Binder design against a Lachnospiraceae toprim domain-containing protein

The target is a toprim domain-containing protein from Lachnospiraceae.

Target sequence: MAVFEAPIDALSHATLQELEVWKWDGYRLSLGGTSHVALIAFLKRHPEIRRVSLYMDNDLGGLKNARRIKAMLHEDWRFKHIRVGVNPPRIGKDYNEKLLRVREQIQERQQPRRQKEAAVSI

Starting binder sequence: MSEEIIKLFAKILANNKALVFKGKGVEAFSPDGKITDEDIENVAKSLGIDPEILKKYVKEIKKQQ

The two are predicted to dock like this:
């Protein structure tokens, strides 16, 4: 299961899966803020979930919130079986920025036009 | 937000069955994948884009499927 702060990040992660053809199969949950209440309710309804990836923003606030949620799940006996990861995006501040950078890279591979345009301009 | 990104998000909304949105002003989609115009409008408002544009693109994608 993947958890995000906002709908734009969840949609961006799903788009990245389509563009890069990931074999990942799981739920994407957007919290719409800092509340963990929706995550707890969802995990209760889905006892088959054994892994949660917290894809919070790669900034101080996002990391602090992700660590807080991880600690809370670890302290709850109902969820101690769940592997919880704090996994901010390695490229960009959030998954939307990551999406924009990955799209740029894909376009460069499919169309070497940028190199030709620079050579022609000189 | 660029039109190209809006179209990509519309494709995800038309096809993805495992999106759950929680929080103020945005409610979860069903895992069985029946997205309504109201759901699309709520997502568009959350993204800060014109709901009619997002609905148009989702509808166009569903017609091609």
């Amino acid at each position: 299961m993947a958890v995000f702060e906002a709908p734009i990040d969840a949609l961006s992660h799903a788009t990245l899966q389509e563009l890069e053809v990931w074999k990942w199969d799981g739920y994407r949950l957007s919290l719409g803020g800092t509340s963990h209440v929706a995550l707890i309710a969802f995990l209760k309804r889905h006892p088959e979930i054994r892994r949660v990836s917290l894809y919070m923003d790669n900034d101080l606030g996002g990391l602090k919130n992700a660590r807080r949620i991880k600690a809370m799940l670890h302290e709850d006996w109902r969820f101690k079986h769940i592997r919880v990861g704090v996994n901010p995006p390695r490229i960009g501040k959030d998954y939307n920025e990551k999406l924009l950078r990955v799209r740029e890279q894909i376009q460069e591979r499919q169309q070497p036009r940028r190199q030709k345009e620079a050579a022609v301009s000189i | 937000m660029s039109e190209e990104i809006i179209k990509l998000f519309a494709k995800i909304l038309a096809n993805n069955k495992a999106l759950v949105f929680k929080g103020k002003g945005v409610e979860a989609f069903s895992p069985d994948g029946k997205i309504t115009d109201e759901d699309i409008e709520n997502v568009a408002k959350s993204l800060g884009i014109d709901p009619e544009i997002l609905k148009k693109y989702v509808k166009e994608i569903k017609k091609q499927q």

All structures here are predictions, and the binding outcomes are computed from them rather than measured.

Mutant 1. If I12V and I35V are applied to the starting binder, predicted binding goes down. In the binder's first helix, I12 lies against target L11, A14 and T15; valine, one carbon smaller, no longer reaches L11. Binder loop position 35 has no lasting target contact in either form. The binder also shifts, breaking the backbone hydrogen bonds from its A18 to target R28 and from its K22 to target G32, which may contribute to the loss. The starting design remains the incumbent.

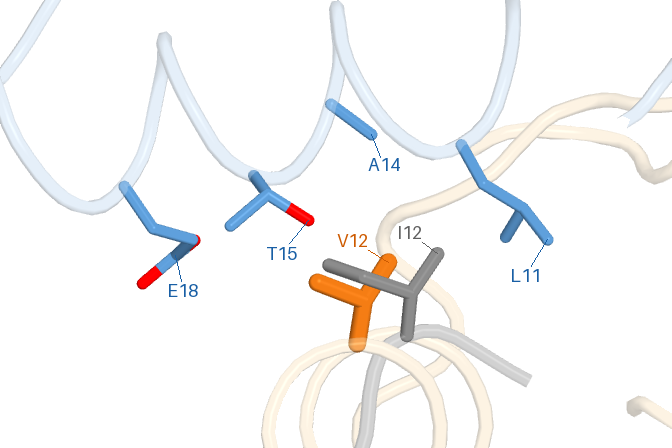
Binder I12V with target L11, A14, T15 and E18, showing the old side chain in gray, the new one in orange and target residues in blue. Only one of the repeated predictions is pictured each time, with dashes for its possible hydrogen bonds; the text counts only contacts that most of the models share.

Mutant 2. Flag on N16E with L47K: a large predicted affinity loss. Binder loop residue N16 only grazes target A14 and R28, whereas L47, in the binder's second helix, rests on target I8 and L11. The mutant has no reliable bound structure, so its new contacts are unknown. Placing a charged lysine against those hydrophobic side chains is a plausible cause, though N16E may share the cost.

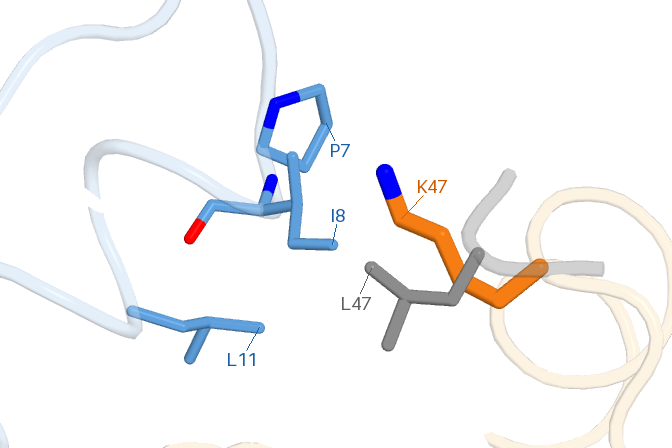
Binder L47K, overlaid on the incumbent's pose, beside target P7, I8 and L11.

Mutant 3. Consider L13K with V43D, which is predicted to worsen binding greatly. L13 in the binder's first helix sits against target L11, and V43 in its second helix brushes the same residue. With both charged, the binder cannot be placed with confidence. Burying a charge is costly, so these changes may disturb the cover over target L11, the packing of the binder's own helices, or both.

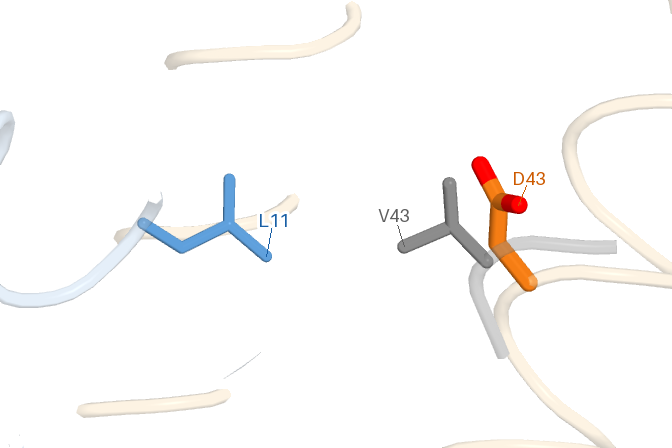
Binder V43D, overlaid on the incumbent's pose, with target L11.

Mutant 4. If L8E and K22T are applied, binding is expected to fall sharply. Binder L8, in the first helix, meets target T15. Binder K22, in the first strand, lies against target L29 and A38 and forms backbone hydrogen bonds with target S30 and G32. No dependable complex emerges. Glutamate adds charge at a packing site, and threonine has less reach than lysine, so either could be responsible.

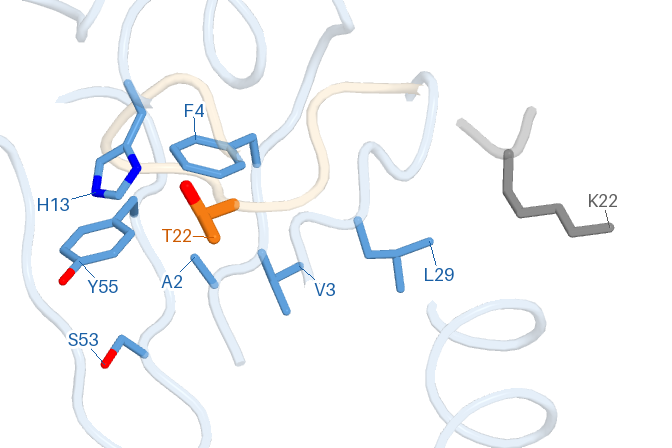
Binder K22T, overlaid on the incumbent's pose, with target residues including F4, H13, L29 and Y55.

Mutant 5. Flag on F9T with I12L: a steep drop in computed affinity. Both sit in the binder's first helix, where F9 spans target I8, L11 and L99, and I12 covers target L11, A14 and T15. The mutant's placement is uncertain. Small, polar threonine probably cannot fill the space of the phenyl ring, while leucine keeps the hydrophobic character of isoleucine but alters its shape.

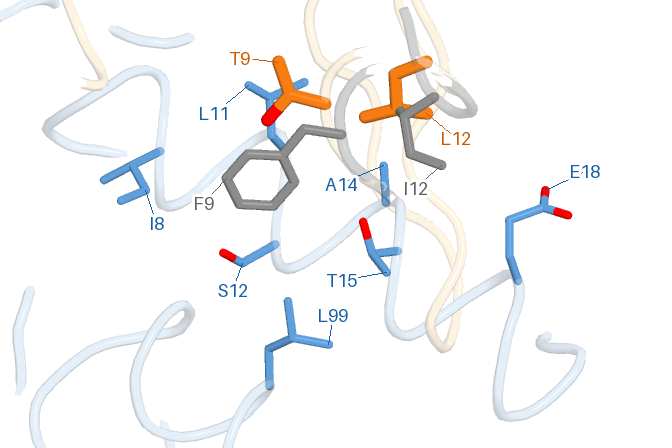
Binder F9T and I12L, overlaid on the incumbent's pose, with target residues including I8, L11, A14, T15 and L99.

Mutant 6. Consider E4D with F9Y, which leaves modelled binding far weaker. Binder E4, in the first helix, forms a salt bridge with target R103; aspartate keeps the charge but shortens the reach. Tyrosine keeps the ring of binder F9 but brings a hydroxyl to the nonpolar patch of target I8, L11 and L99. Although both changes look conservative, no trustworthy pose results, and their effects cannot be separated.

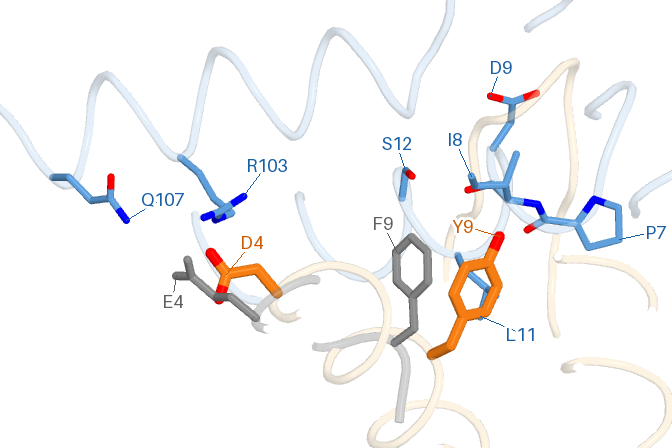
Binder F9Y and E4D, overlaid on the incumbent's pose, with target residues including I8, L11, R103 and Q107.

Mutant 7. If the binder takes L8F and F21R, predicted binding drops a long way. In the incumbent's first strand, F21 nestles among target P7, A10, L11 and S30. Arginine seems poorly suited to this largely nonpolar surface, and phenylalanine at binder position 8 may crowd target T15. The new complex is too uncertain to confirm either idea.

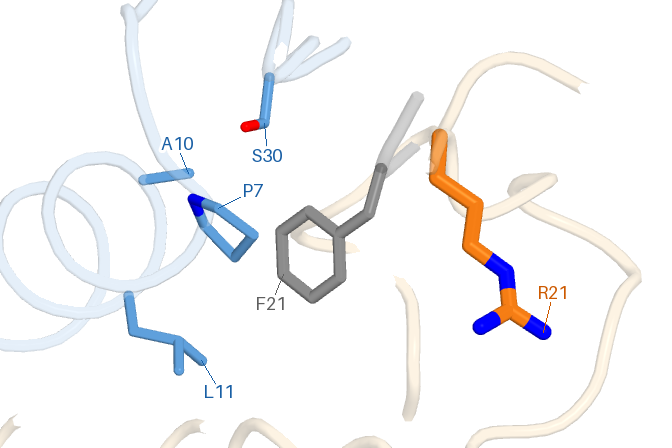
Binder F21R with target P7, A10, L11 and S30.

Mutant 8. Flag on E4Q with L19R: a large expected loss of affinity. Glutamine removes the charge that binder E4 pairs with target R103. Binder L19, in the first strand, leans on target R28, so arginine there could bring like charges together. Both changes may therefore make the binder a poorer partner for the target's arginines, but there is no reliable pose to inspect. The starting design is still the incumbent.

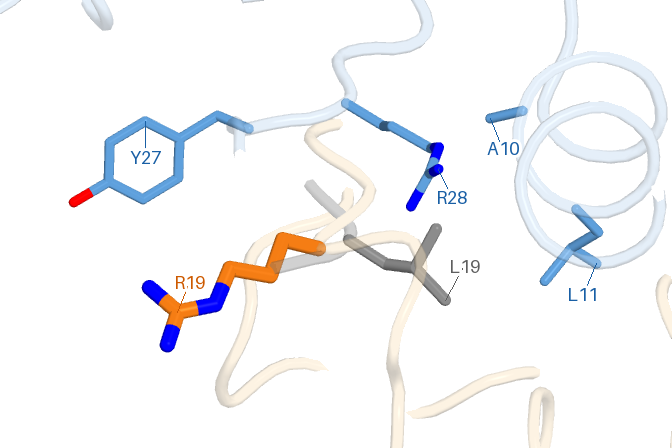
Binder L19R with target A10, L11, Y27 and R28.

Mutant 9. Consider I12V with E27M, which is predicted to improve binding greatly. Binder V12 again touches target A14 and T15 and gives up L11. In the binder's second strand, E27 has no persistent target contact, but M27 lies against target P7 and makes a backbone hydrogen bond with target S30. The pose shifts: binder G25 gains hydrogen bonds to target S30 and G32, and binder L8 reaches target R103. Meanwhile binder A18 leaves target Y27 and R28, and binder E4 loses its packing against target R103. Methionine may help bring the second strand alongside the target by offering the proline a nonpolar partner. The contrast with mutant 1 fits that reading, although neither change is tested alone. Both are carried forward in the new incumbent.

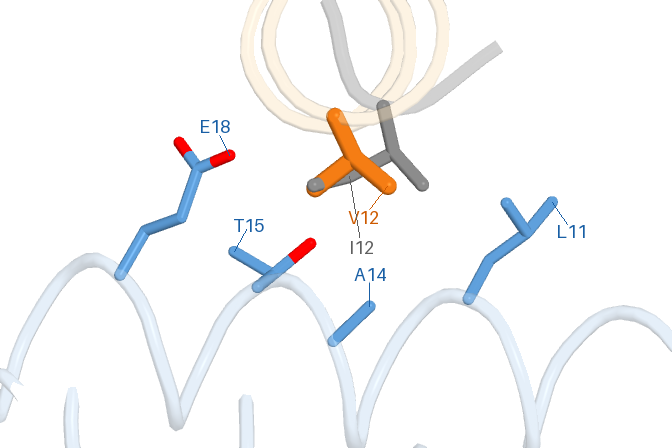
Binder I12V with target L11, A14, T15 and E18.

Mutant 10. If L8V and S46L are applied to this incumbent, computed binding falls steeply. Binder L8 now spans target T15 and R103, while S46, in the binder's second helix, only skims target P7. The mutant finds no convincing placement. Valine is shorter and less favorable in helices than leucine, and the extra bulk at binder position 46 may not fit.

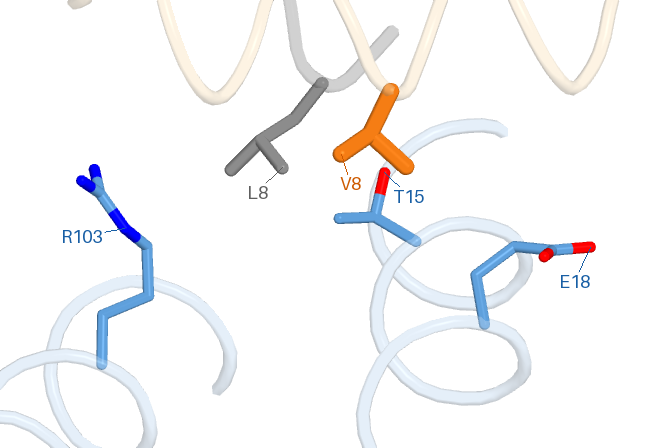
Binder L8V with target T15, E18 and R103.

Mutant 11. Flag on V12I with L47Q: a major predicted affinity loss. Binder V12, against target A14 and T15, reverts to isoleucine, and binder L47, against target I8 and L11, becomes polar. The resulting contacts cannot be read reliably. Together with mutant 2, this suggests that position 47 needs a hydrophobic side chain, although isoleucine may also fit the shifted pose less well than the original one.

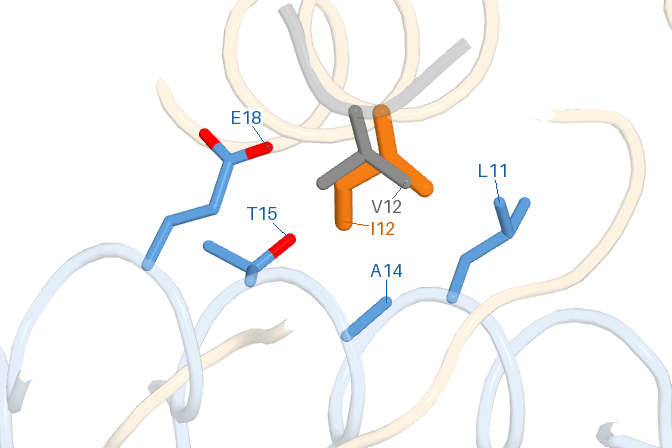
Binder V12I, overlaid on the incumbent's pose, with target L11, A14, T15 and E18.

Mutant 12. Consider G25F with P31Q, which is expected to weaken binding severely. Both are binder loop positions: G25 hydrogen-bonds through its backbone to target S30 and G32, and P31 rests on target D25, G26 and Y27. Neither replacement keeps a stable target contact. The binder moves, its M27 loses target P7 and S30, and its L8 loses target R103. Glycine and proline have unusual backbone preferences, so replacing them may reshape the loops that position the second strand.

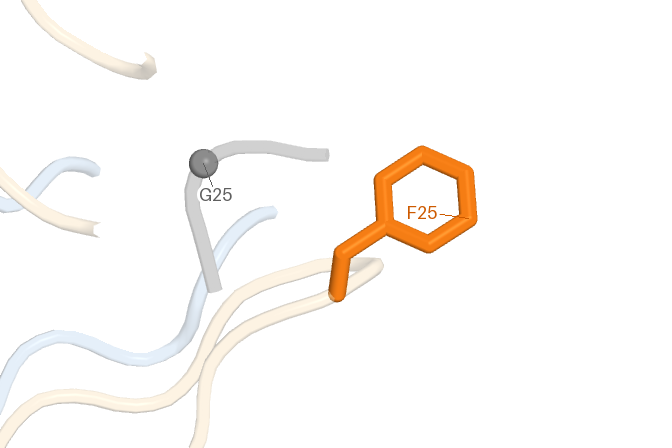
Binder G25F, with the old binder overlaid on the new pose and no target residue near enough to draw.

Mutant 13. If F21M and G25N are applied, predicted binding goes up. In the incumbent's pose, binder F21 lies against target F42 and R45; M21 keeps F42 and trades R45 for A38. Binder N25 preserves the backbone hydrogen bonds to target S30 and G32 and adds contact with target P7, while binder E4 regains its packing against target R103. Asparagine adopts glycine-like turn conformations more readily than phenylalanine, which may explain the contrast with mutant 12, and flexible methionine may fit the target helix better. The gain belongs to the pair, and this mutant becomes the incumbent.

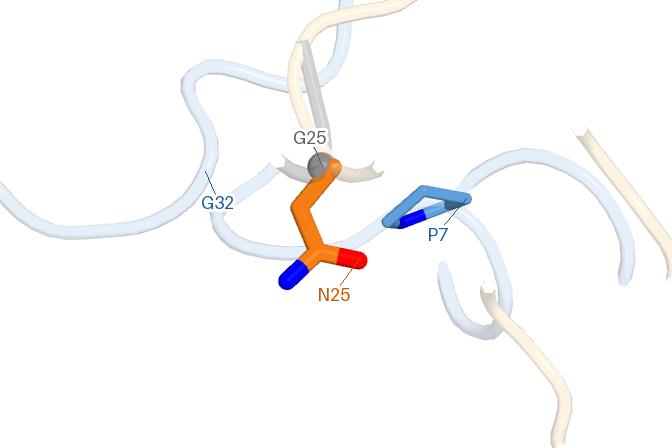
Binder G25N with target P7 and G32.

Mutant 14. Flag on E4R with F9Y: a large fall in modelled affinity. Binder E4 now has a hydrogen bond to target Q107 as well as its salt bridge to target R103, which an arginine would probably repel. Tyrosine again brings a hydroxyl toward target I8, L11 and L99. As with mutant 6, no credible pose emerges, but both mutants also alter binder position 4, so the cost of F9Y itself is unknown.

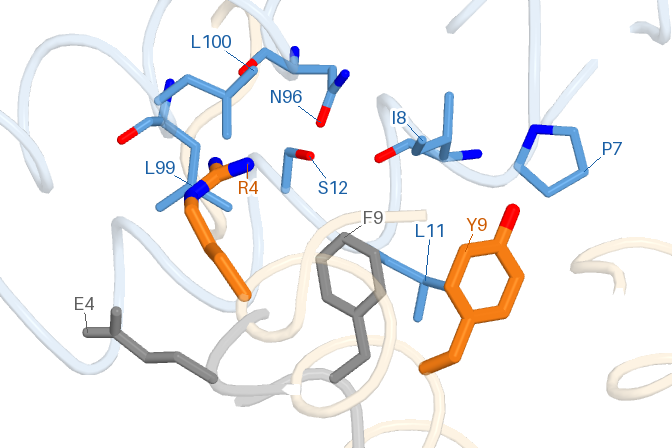
Binder F9Y and E4R, overlaid on the incumbent's pose, with target residues including I8, L11, L99 and L100.

Mutant 15. Consider L13V with A28I, which makes predicted binding much worse. Binder L13 contacts target L11, and binder A28, in the second strand, sits against target F42. The mutant's bound arrangement is unresolved. Valine may pack less fully or weaken the helix, while isoleucine may be too bulky for the space that alanine occupies.

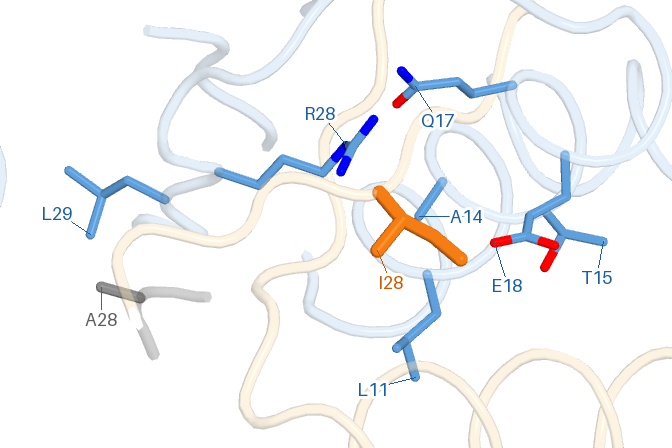
Binder A28I, overlaid on the incumbent's pose, with target residues including L11, A14, R28 and L29.

Mutant 16. If L13D and S30H are applied, binding is predicted to decline sharply. Aspartate puts a charge where binder L13 meets target L11, and histidine adds bulk where binder S30, in the second strand, touches target Y27. No firm placement results. Lysine, valine and aspartate at binder position 13 all accompany large losses, suggesting that both the shape and the hydrophobicity of leucine matter, though each comes with a second change.

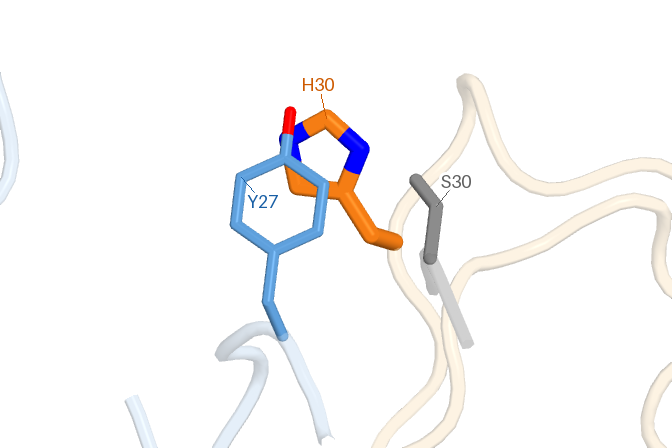
Binder S30H, overlaid on the incumbent's pose, with target Y27.

The best design overall is mutant 13, which carries I12V, F21M, G25N and E27M. Its interface is modelled with confidence, and its predicted binding is far better than that of the starting design.

Final binder sequence: MSEEIIKLFAKVLANNKALVMKGKNVMAFSPDGKITDEDIENVAKSLGIDPEILKKYVKEIKKQQ

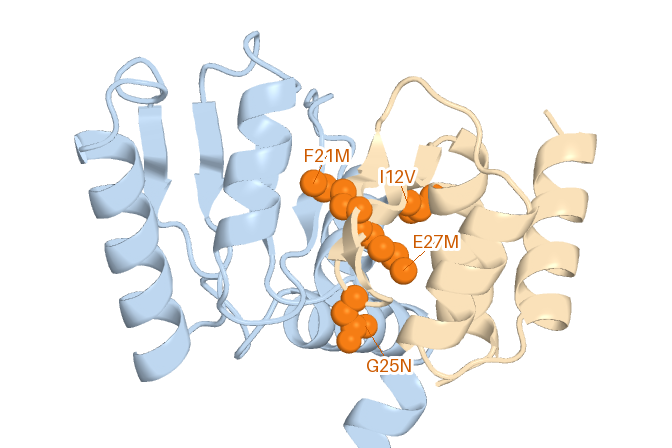
The final complex, with the target in pale blue, the binder in pale orange and side chains that differ from the start as orange spheres.

The predictions favor a binder that covers the hydrophobic surface around target I8 and L11, here with a phenyl ring at binder position 9 and leucines at 13 and 47. Aliphatic side chains extend this cover: binder I5 meets target L100 and R103, binder L8 meets target T15, and binder V12 meets target A14 and T15. Complementary charges flank it, with binder E4 paired to target R103 and binder K11 to target E18.

They also favor backbone hydrogen bonds to target R28, S30 and G32, supplied by binder F29, M27 and N25. Along this binder segment, the best design has a turn-compatible residue at 25, a flexible nonpolar one at 27 against target P7, a small one at 28 against target F42, and an aromatic one at 29 against target A10 and L11. Binder S30 and P31 fit against target Y27, and binder M21 adds nonpolar contact with target A38 and F42.

Because every mutant pairs two changes, the cautions for individual binder positions are inferences. The predictions argue against polar or charged replacements at 9, 13 and 47, against giving up leucine at 8 or 13, and against shortening, neutralizing or reversing the charge of E4. They also disfavor a large aromatic ring at 25, added bulk at 28 or 30, and loss of the proline at 31.